# Substitutions in an antibody Fv modelled against ComEA

Target, competence protein ComEA from Oceanospirillales: MIKHFFTALLVLILSTSSMAFAEGKSAKININTASAKTLDKELKYVGETIAKRIVEYRRKHGNFSSIEELSNVRGIGKKVVEANKKNVVVQ

Starting Fv: VH: QVQLVQSGAEVKKPGASVKVSCKGSGYTFTDYFIHWVRQAPGQRLEWIGEILPKNGNTKYNQKFKGRVTLTVDISASTAYMELSSLRSEDTAVYYCARSDENETFDIWGQGTLVTVSS VL: DVVMTQSPLSLPVTPGEPASISCRSSQSLLTEFGDNDLNWYLQKPGQSPQLLIYGVSNRFSGVPDRFSGSGSGTDFTLKISRVEAEDVGVYYCMQDYQAPWTFGQGTKVEIK

Predicted complex (target, then binder):
């Protein structure tokens, strides 16, 4: 009797987890708040070294005022900005 | 040899403007920030602002906002600082310096004395 | 703004003796990556400032090994193990943690 109760509860928990993953799929990356790990994983042509530079740049110089300002970061040129332009916001 | 060479000393009256130049040589001018820093007599060094030559983007110390303009001429490898509405308190040696993304000022210009007196 | 405070402001030293300069910041300079954004400059008489040490303890190219830096967070120290005549001038600490970049008052080192 107790085993069937826990089995039903476990299935319900897994169902809610699946819906949570689907909701996160379309979110744009905020370059003023995203962690270095998130930037490394989510931005095209941005690895660990460049992701750290982005985080350090915004702390030192203040929030990015535009997506184009990413090109002030060493290792980020116009092609990298264009590749990420649709996936990034500067909130 | 990497160097920054600044324009000569200036004497100005209150209310005037001054434009100081800073010419870089021996390196890729567009790859480094150019900063401006001043030192009034007996005072500490004070950061004025920065410009990245490759895109012309500027950041200013809020203390100077509205009175300072930083520009570059990439073809001449030269940065400029213009300071307007001069006062006697603006009497100082004005330096340019370059940095990479880590704000280490590894090369400095020789300094430009700006004297503001009536 | 981050306020940088040096002590002492004047440091007369006998040649060959050690010197020590303290620098304190009004907030921590420790980054999330474990680095501290603290630099040291020397301005020799009649000259522009020159970079000595960056990131607390890294000697810039050409700087003699008698110069060393230490510290973390809000407290930093520059040491000169044996002062030489060419070391006279004003030493500035500078933070590059957060704009505006700010300098200490300076410590004037001179031979007595």
């Amino acid at each position: 009797m107790i085993k069937h109760f826990f089995t039903a509860l476990l299935v319900l928990i897994l169902s809610t987890s699946s819906m949570a993953f689907a909701e996160g799929k379309s979110a744009k990356i905020n370059i003023n708040t995203a962690s270095a790990k998130t930037l490394d994983k989510e931005l095209k042509y941005v690895g660990e070294t460049i992701a750290k530079r982005i985080v350090e740049y915004r702390r030192k110089h203040g929030n990015f005022s535009s997506i184009e300002e990413l090109s002030n970061v060493r290792g980020i040129g116009k092609k990298v900005v264009e590749a990420n332009k649709k996936n990034v916001v500067v909130q | 040899q990497v160097q920054l060479v600044q324009s000569g000393a200036e004497v100005k009256k209150p209310g005037a403007s001054v434009k100081v130049s800073c010419k870089g040589s021996g390196y890729t001018f567009t790859d480094y920030f150019i900063h401006w820093v001043r030192q009034a007599p007996g005072q500490r060094l004070e950061w004025i602002g920065e410009i990245l030559p490759k895109n012309g983007n500027t950041k200013y110390n809020q203390k100077f906002k509205g009175r300072v303009t930083l520009t570059v001429d990439i073809s001449a490898s030269t940065a400029y600082m213009e300071l307007s509405s001069l006062r006697s308190e603006d009497t100082a040696v004005y330096y340019c310096a370059r940095s990479d993304e880590n704000e280490t000022f590894d090369i400095w210009g020789q300094g430009t004395l700006v004297t503001v007196s009536s | 703004d981050v306020v940088m405070t040096q002590s002492p402001l004047s440091l007369p030293v006998t040649p060959g003796e050690p010197a020590s300069i303290s620098c304190r910041s009004s907030q921590s300079l420790l980054t999330e990556f474990g680095d501290n954004d603290l630099n040291w400059y020397l301005q020799k008489p009649g000259q522009s400032p020159q970079l000595l040490i960056y990131g607390v303890s890294n000697r810039f190219s050409g700087v003699p090994d008698r110069f060393s830096g230490s510290g973390s967070g809000t407290d930093f120290t520059l040491k000169i193990s044996r002062v030489e005549a060419e070391d006279v001038g004003v030493y500035y600490c500078m933070q590059d943690y957060q704009a505006p970049w700010t300098f200490g008052q300076g410590t004037k080192v001179e031979i007595k």

The site comprised the target's helical residues Ala36, Lys52, Val55, Glu56, Tyr57, Arg59, Lys60, His61, Glu69, Ser71 and Asn72, with Gly62, Asn63 and Arg74 in loops. Initially, the light chain lay against Ala36 and the stretch from Lys52 to His61, while the heavy chain reached from that stretch across to Arg74.

Binder residues carry H: (heavy) or L: (light), and target residues have no prefix. Numbering is sequential along each chain. Structures and binding changes were computed rather than measured, reflecting a model's assessment of each interface. Every variant was built from and compared with the parent, the best design at that point.

## L:Ala99→Pro

With L:Ala99→Pro, the binder was likely on par with the parent, which was retained. This CDR-L3 alanine had formed a backbone-to-backbone hydrogen bond with Lys60. Proline, which has no backbone NH, only grazed Arg59 and Lys60. Elsewhere, H:Phe33 settled against Tyr57 and His61 while salt bridges to Glu69 and Arg53 disappeared, so gains and losses may have cancelled.

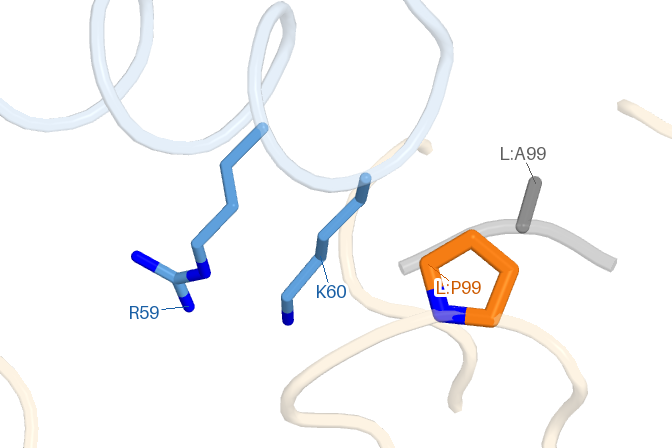
L:Ala99→Pro, with the old side chain in gray, the new one in orange, and target Arg59 and Lys60 in blue. The close-ups each come from a single predicted structure, whose polar contacts are dashed; the description keeps to bonds found in a majority of the models.

## L:Phe33→Tyr

Adding L:Phe33→Tyr was predicted to make binding no different, and it was not kept. The CDR-L1 phenylalanine had rested against Ala36, Lys52, Val55 and Glu56. Tyrosine held all but Ala36 as the pose shifted, suggesting that the patch accepted the ring but had little use for a hydroxyl.

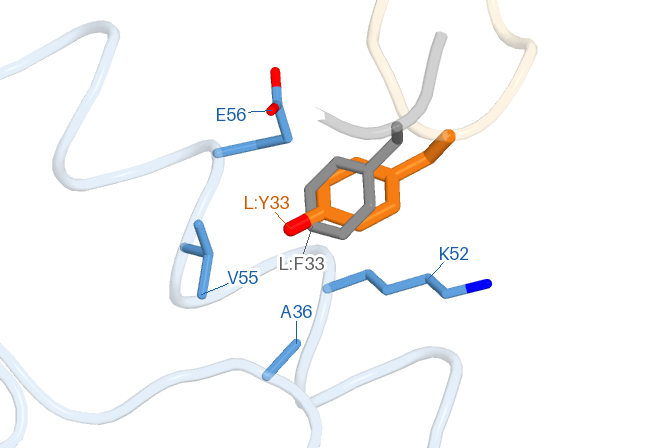
L:Phe33→Tyr beside target Ala36, Lys52, Val55 and Glu56.

## L:Phe33→Arg

The L:Phe33→Arg variant's engagement with the target likely faded, and it was dropped. It could not be placed reliably on the target, so its contacts were unknown. Plausibly, a flexible cation near Lys52 was a poor replacement for a ring covering nonpolar Ala36 and Val55.

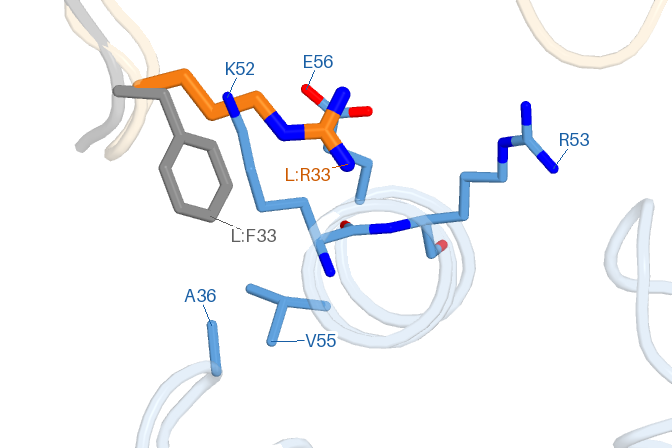
L:Phe33→Arg laid onto the parent's pose, with target Ala36, Lys52, Arg53, Val55 and Glu56.

## L:Gln98→Gly

The L:Gln98→Gly variant brought no predicted gain or loss, and the parent stayed. Glutamine and glycine alike only brushed Arg59 and Lys60, so this CDR-L3 side chain probably contributed little.

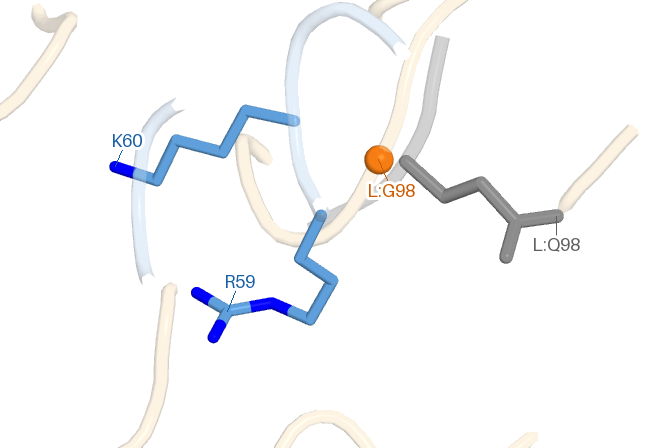
L:Gln98→Gly near target Arg59 and Lys60.

## L:Tyr97→Trp

L:Tyr97→Trp gave a binder likely level with the parent and was set aside. Either CDR-L3 residue lay against Arg59 and hydrogen-bonded to it through the binder's backbone, so the larger ring found no new partner. The pose moved, bringing H:Phe33 onto Tyr57 and His61 but breaking salt bridges to Glu69 and Arg53.

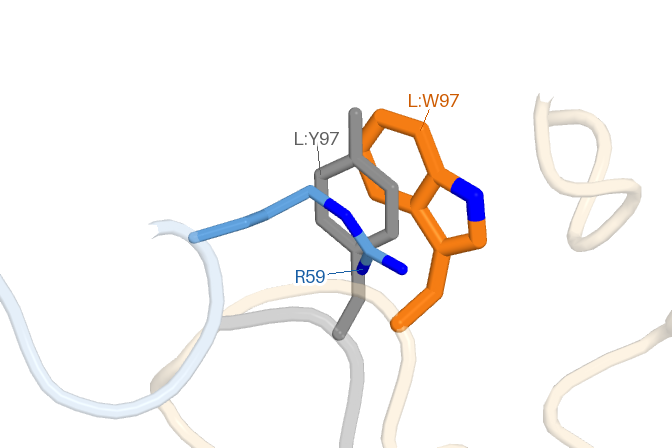
L:Tyr97→Trp beside target Arg59.

## H:Glu103→Asp

Adding H:Glu103→Asp was expected to tighten binding, and this variant became the parent. The CDR-H3 glutamate had hydrogen-bonded to His61, whereas aspartate formed a salt bridge with Lys60. In this background, the shorter side chain apparently positioned its carboxylate better for the lysine's positive charge.

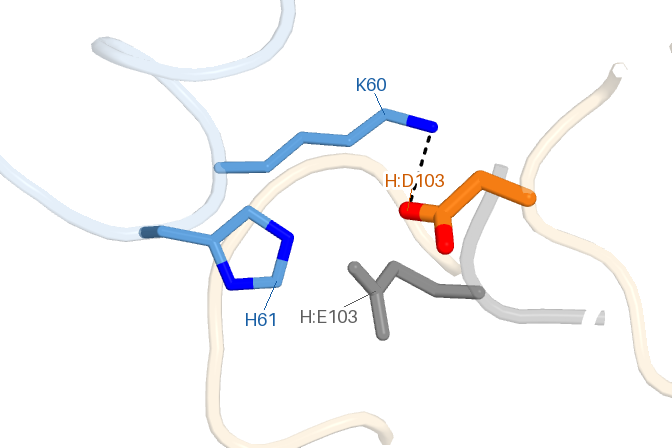
H:Glu103→Asp with target Lys60 and His61.

## H:Asn57→Thr/H:Asn102→Ser/L:Asp35→Lys/L:Asp96→Asn

With H:Asn57→Thr/H:Asn102→Ser/L:Asp35→Lys/L:Asp96→Asn, engagement likely remained steady, and the set was not adopted. In CDR-H2, H:Thr57 lost the asparagine's hydrogen bond to Asn72, while in CDR-H3, H:Ser102 gained one from its backbone to Lys60. Reversing the charge of L:Asp35 in CDR-L1 removed both a salt bridge with Lys52 and a like-charge approach to Glu56.

L:Asn96 in CDR-L3 kept its backbone bond to Lys60, which traded salt bridges with L:Asp96 and H:Asp103 for pairing with L:Asp37. Individual effects could not be separated and may have offset each other.

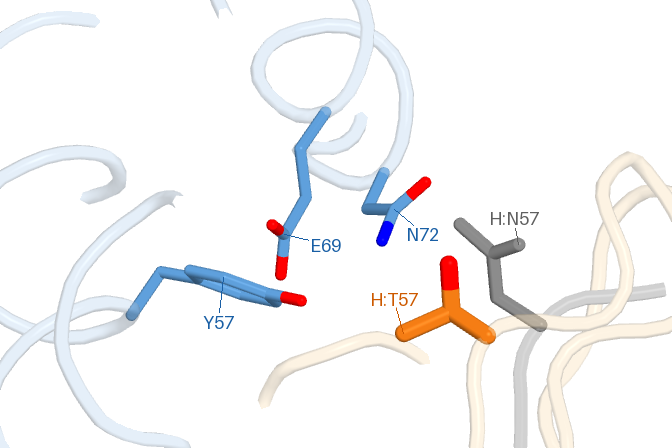
H:Asn57→Thr with target Tyr57, Glu69 and Asn72.

## H:Asn57→Thr/H:Glu101→Asp/L:Gln98→Arg/L:Ala99→Pro

The H:Asn57→Thr/H:Glu101→Asp/L:Gln98→Arg/L:Ala99→Pro variant was a keeper, predicted to bind better, and became the parent. In CDR-H3, H:Glu101 had hardly reached Arg74. Aspartate formed a salt bridge with it, hydrogen-bonded to its backbone, and used its own backbone to bond with His61. Neighbouring H:Asp100 also paired with Arg74.

L:Pro99 leaned on Lys60 in place of alanine's backbone bond, H:Thr57 gave up the bond to Asn72, and L:Arg98 found no lasting partner. The contacts around Arg74 offered a plausible explanation, but no substitution could be credited alone.

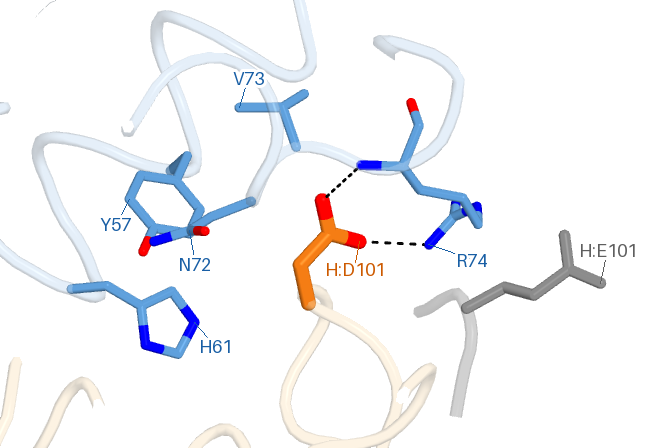
H:Glu101→Asp, with the old binder laid onto the new pose, among target Tyr57, His61, Asn72, Val73 and Arg74.

## L:Asp96→Asn

L:Asp96→Asn on its own likely made a better binder than the parent and was carried forward. The position kept its backbone hydrogen bond to Lys60 but lost its salt bridge. Lys60 instead paired with L:Asp37 and hydrogen-bonded to H:Asn102. With several carboxylates nearby, removing this one may have let the lysine settle among better-placed partners.

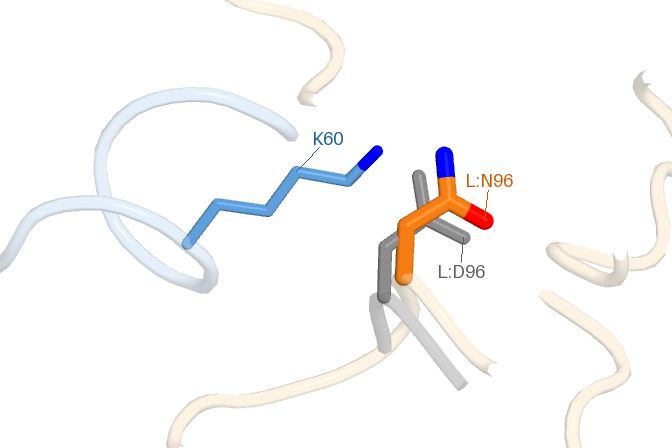
L:Asp96→Asn beside target Lys60.

## H:Asp100→Asn

Adding H:Asp100→Asn was predicted to leave binding much the same, so the parent stood. The neutral amide lost this CDR-H3 position's salt bridge with Arg74, and H:Asp101 lost hydrogen bonds to His61 and Arg74. A salt bridge from H:Asp103 to Lys60 and a hydrogen bond from H:Thr57 to Asn72 may have compensated.

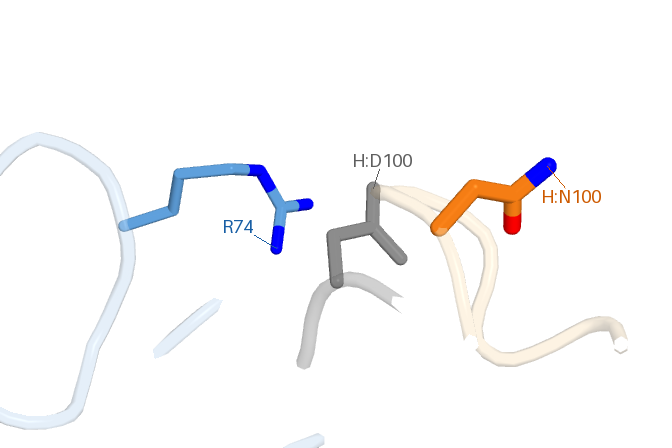
H:Asp100→Asn near target Arg74.

## H:Asp103→Gln

The H:Asp103→Gln variant's hold on the target likely weakened, and it was discarded. Aspartate had hydrogen-bonded to His61 in this parent. Glutamine bonded to both His61 and Lys60, although H:Asn102 lost its backbone bond to Lys60. These contacts did not clearly explain the decline; losing negative charge near the lysine was one possible cause.

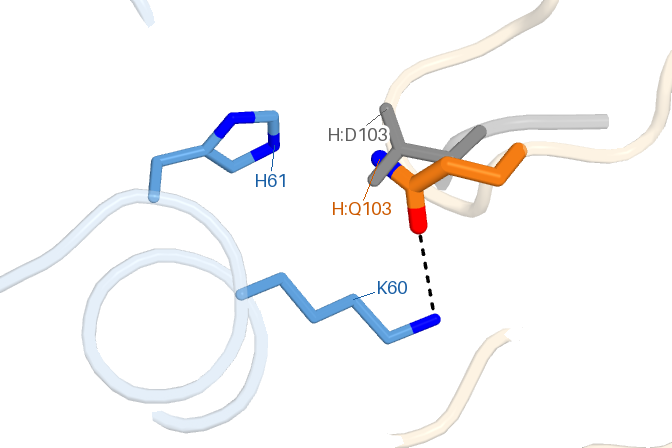
H:Asp103→Gln with target Lys60 and His61.

## H:Ser99→Leu

The H:Ser99→Leu variant was one to keep: predicted to bind far better, it became the parent. The CDR-H3 serine had made no stable target contact, and leucine merely skimmed His61. Around it, H:Glu50 closed against His61, H:Thr57 hydrogen-bonded to Asn72, and H:Lys59 bonded to the backbone of Asn63. The H:Asp100 salt bridge and earlier H:Asp101 hydrogen bonds were lost.

Leucine's direct contact hardly accounted for so large a gain. Its nonpolar bulk may have filled space and steadied the binder around His61.

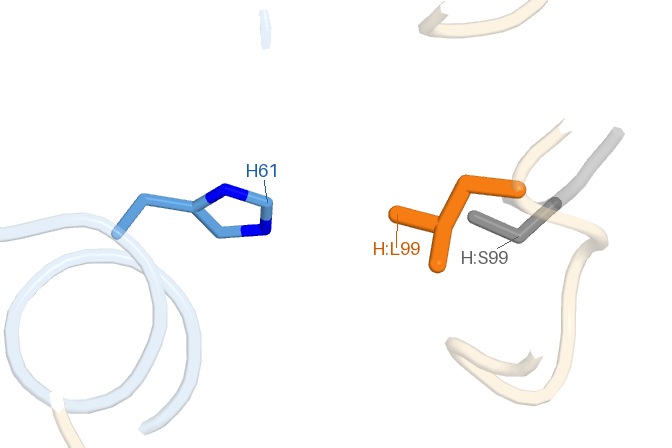
H:Ser99→Leu near target His61.

## H:Asn102→Ser

With H:Asn102→Ser, the binder likely matched the parent, which stayed in place. Neither residue held a persistent target contact from this CDR-H3 position, consistent with a neutral exchange of small polar side chains.

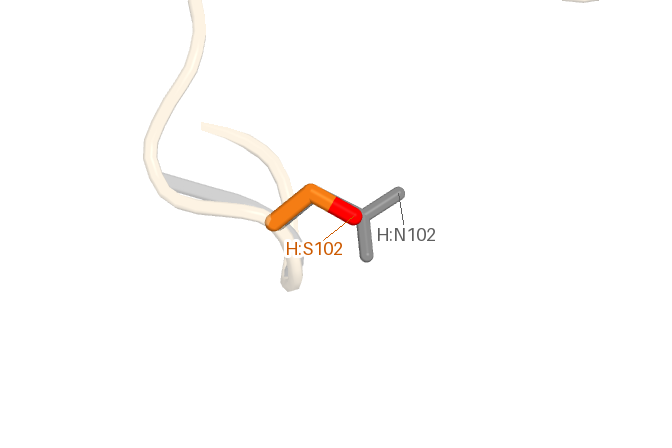
H:Asn102→Ser, with no target residue close enough to be drawn.

## H:Glu50→Tyr

Adding H:Glu50→Tyr was expected to weaken binding, and it was rejected. The CDR-H2 glutamate had both pressed against His61 and hydrogen-bonded to it. Tyrosine preserved only the packing, and H:Phe33 came away from Tyr57. The bulky ring probably could not reproduce the carboxylate's bonding geometry and may have disturbed its neighbours.

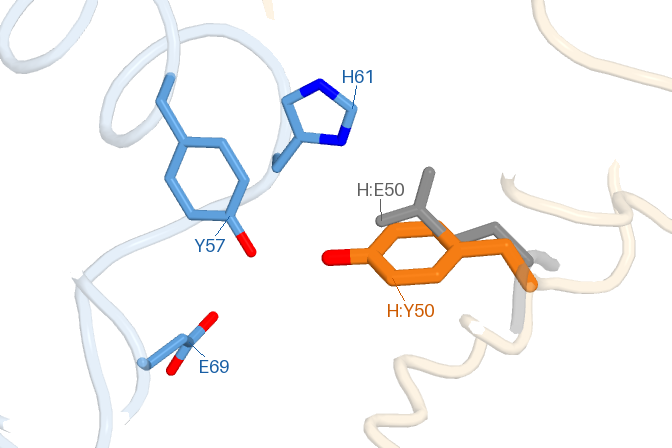
H:Glu50→Tyr with target Tyr57, His61 and Glu69.

## H:Lys59→His/H:Asp103→Gln/L:Phe33→Gln/L:Trp101→Tyr

With H:Lys59→His/H:Asp103→Gln/L:Phe33→Gln/L:Trp101→Tyr, engagement likely fell sharply, and the parent was retained. In CDR-H2, H:His59 replaced lysine's salt bridge to Glu69 with a hydrogen bond and contacted His61 instead of Asn63. H:Gln103 still lay against Lys60 but lacked the salt bridge.

L:Gln33 abandoned the phenylalanine's patch apart from a slight touch on Lys52. In CDR-L3, L:Tyr101 held Lys60 as tryptophan had but lost His61. Heavy-chain contacts with Ser71 and Arg74 also went. Lost charge pairing and nonpolar packing may both have mattered, in unknown shares.

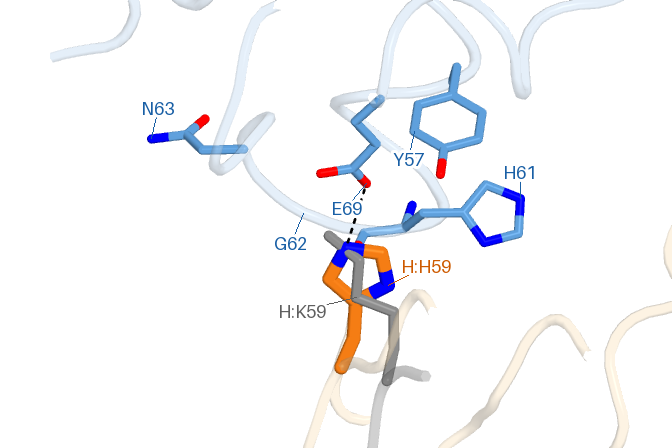
H:Lys59→His among target Tyr57, His61, Gly62, Asn63 and Glu69.

## H:Asp103→Glu

The H:Asp103→Glu variant offered neither gain nor loss in predicted binding, so aspartate stayed. Glutamate remained against Lys60 and exchanged the salt bridge for packing and a hydrogen bond with His61. Aspartate's earlier advantage therefore seemed to depend on the surrounding residues.

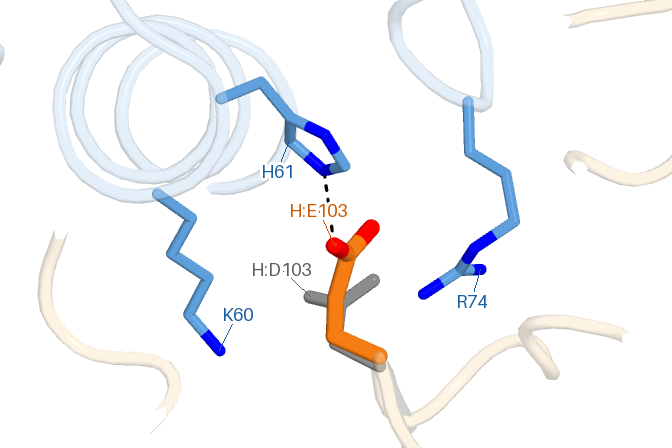
H:Asp103→Glu with target Lys60, His61 and Arg74.

## The resulting design

The best design overall: VH: QVQLVQSGAEVKKPGASVKVSCKGSGYTFTDYFIHWVRQAPGQRLEWIGEILPKNGTTKYNQKFKGRVTLTVDISASTAYMELSSLRSEDTAVYYCARLDDNDTFDIWGQGTLVTVSS VL: DVVMTQSPLSLPVTPGEPASISCRSSQSLLTEFGDNDLNWYLQKPGQSPQLLIYGVSNRFSGVPDRFSGSGSGTDFTLKISRVEAEDVGVYYCMQNYRPPWTFGQGTKVEIK

It carried H:Asn57→Thr/H:Ser99→Leu/H:Glu101→Asp/H:Glu103→Asp and L:Asp96→Asn/L:Gln98→Arg/L:Ala99→Pro. It was predicted to bind far better than the starting Fv, and its interface was modelled with confidence.

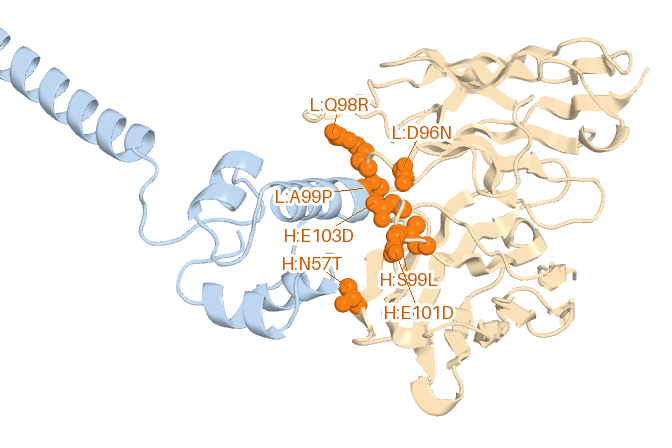
The whole final complex, with the target in pale blue, the binder in pale orange, and side chains that differ from the start as orange spheres.

## What the predictions favored for ComEA

The predictions favored a binder that enclosed Lys60 and His61. Lys60 took salt bridges from L:Asp37 and H:Asp103, where glutamate eventually served equally well, while neutral L:Asn96 was preferred to another acid. His61 was held by a hydrogen bond with H:Glu50 and by the rings of H:Phe33, L:Pro99 and L:Trp101. Nonpolar H:Leu99 nearby brought the largest predicted gain despite scant target contact.

Around that centre, the models favored an aromatic ring at L:Phe33 over Val55 and its neighbours, and accepted tyrosine or tryptophan at L:Tyr97 against Arg59. Positive H:Lys59 complemented Glu69, small polar H:Asn55 and H:Thr57 bonded to Asn72, and H:Asp101 met Arg74, though these were not tested singly. L:Gln98, H:Asp100 and H:Asn102 tolerated the replacements tried.

The changes to avoid, by these predictions, were arginine for L:Phe33, tyrosine for H:Glu50, glutamine for H:Asp103, and combinations that stripped aromatic packing and salt bridges together.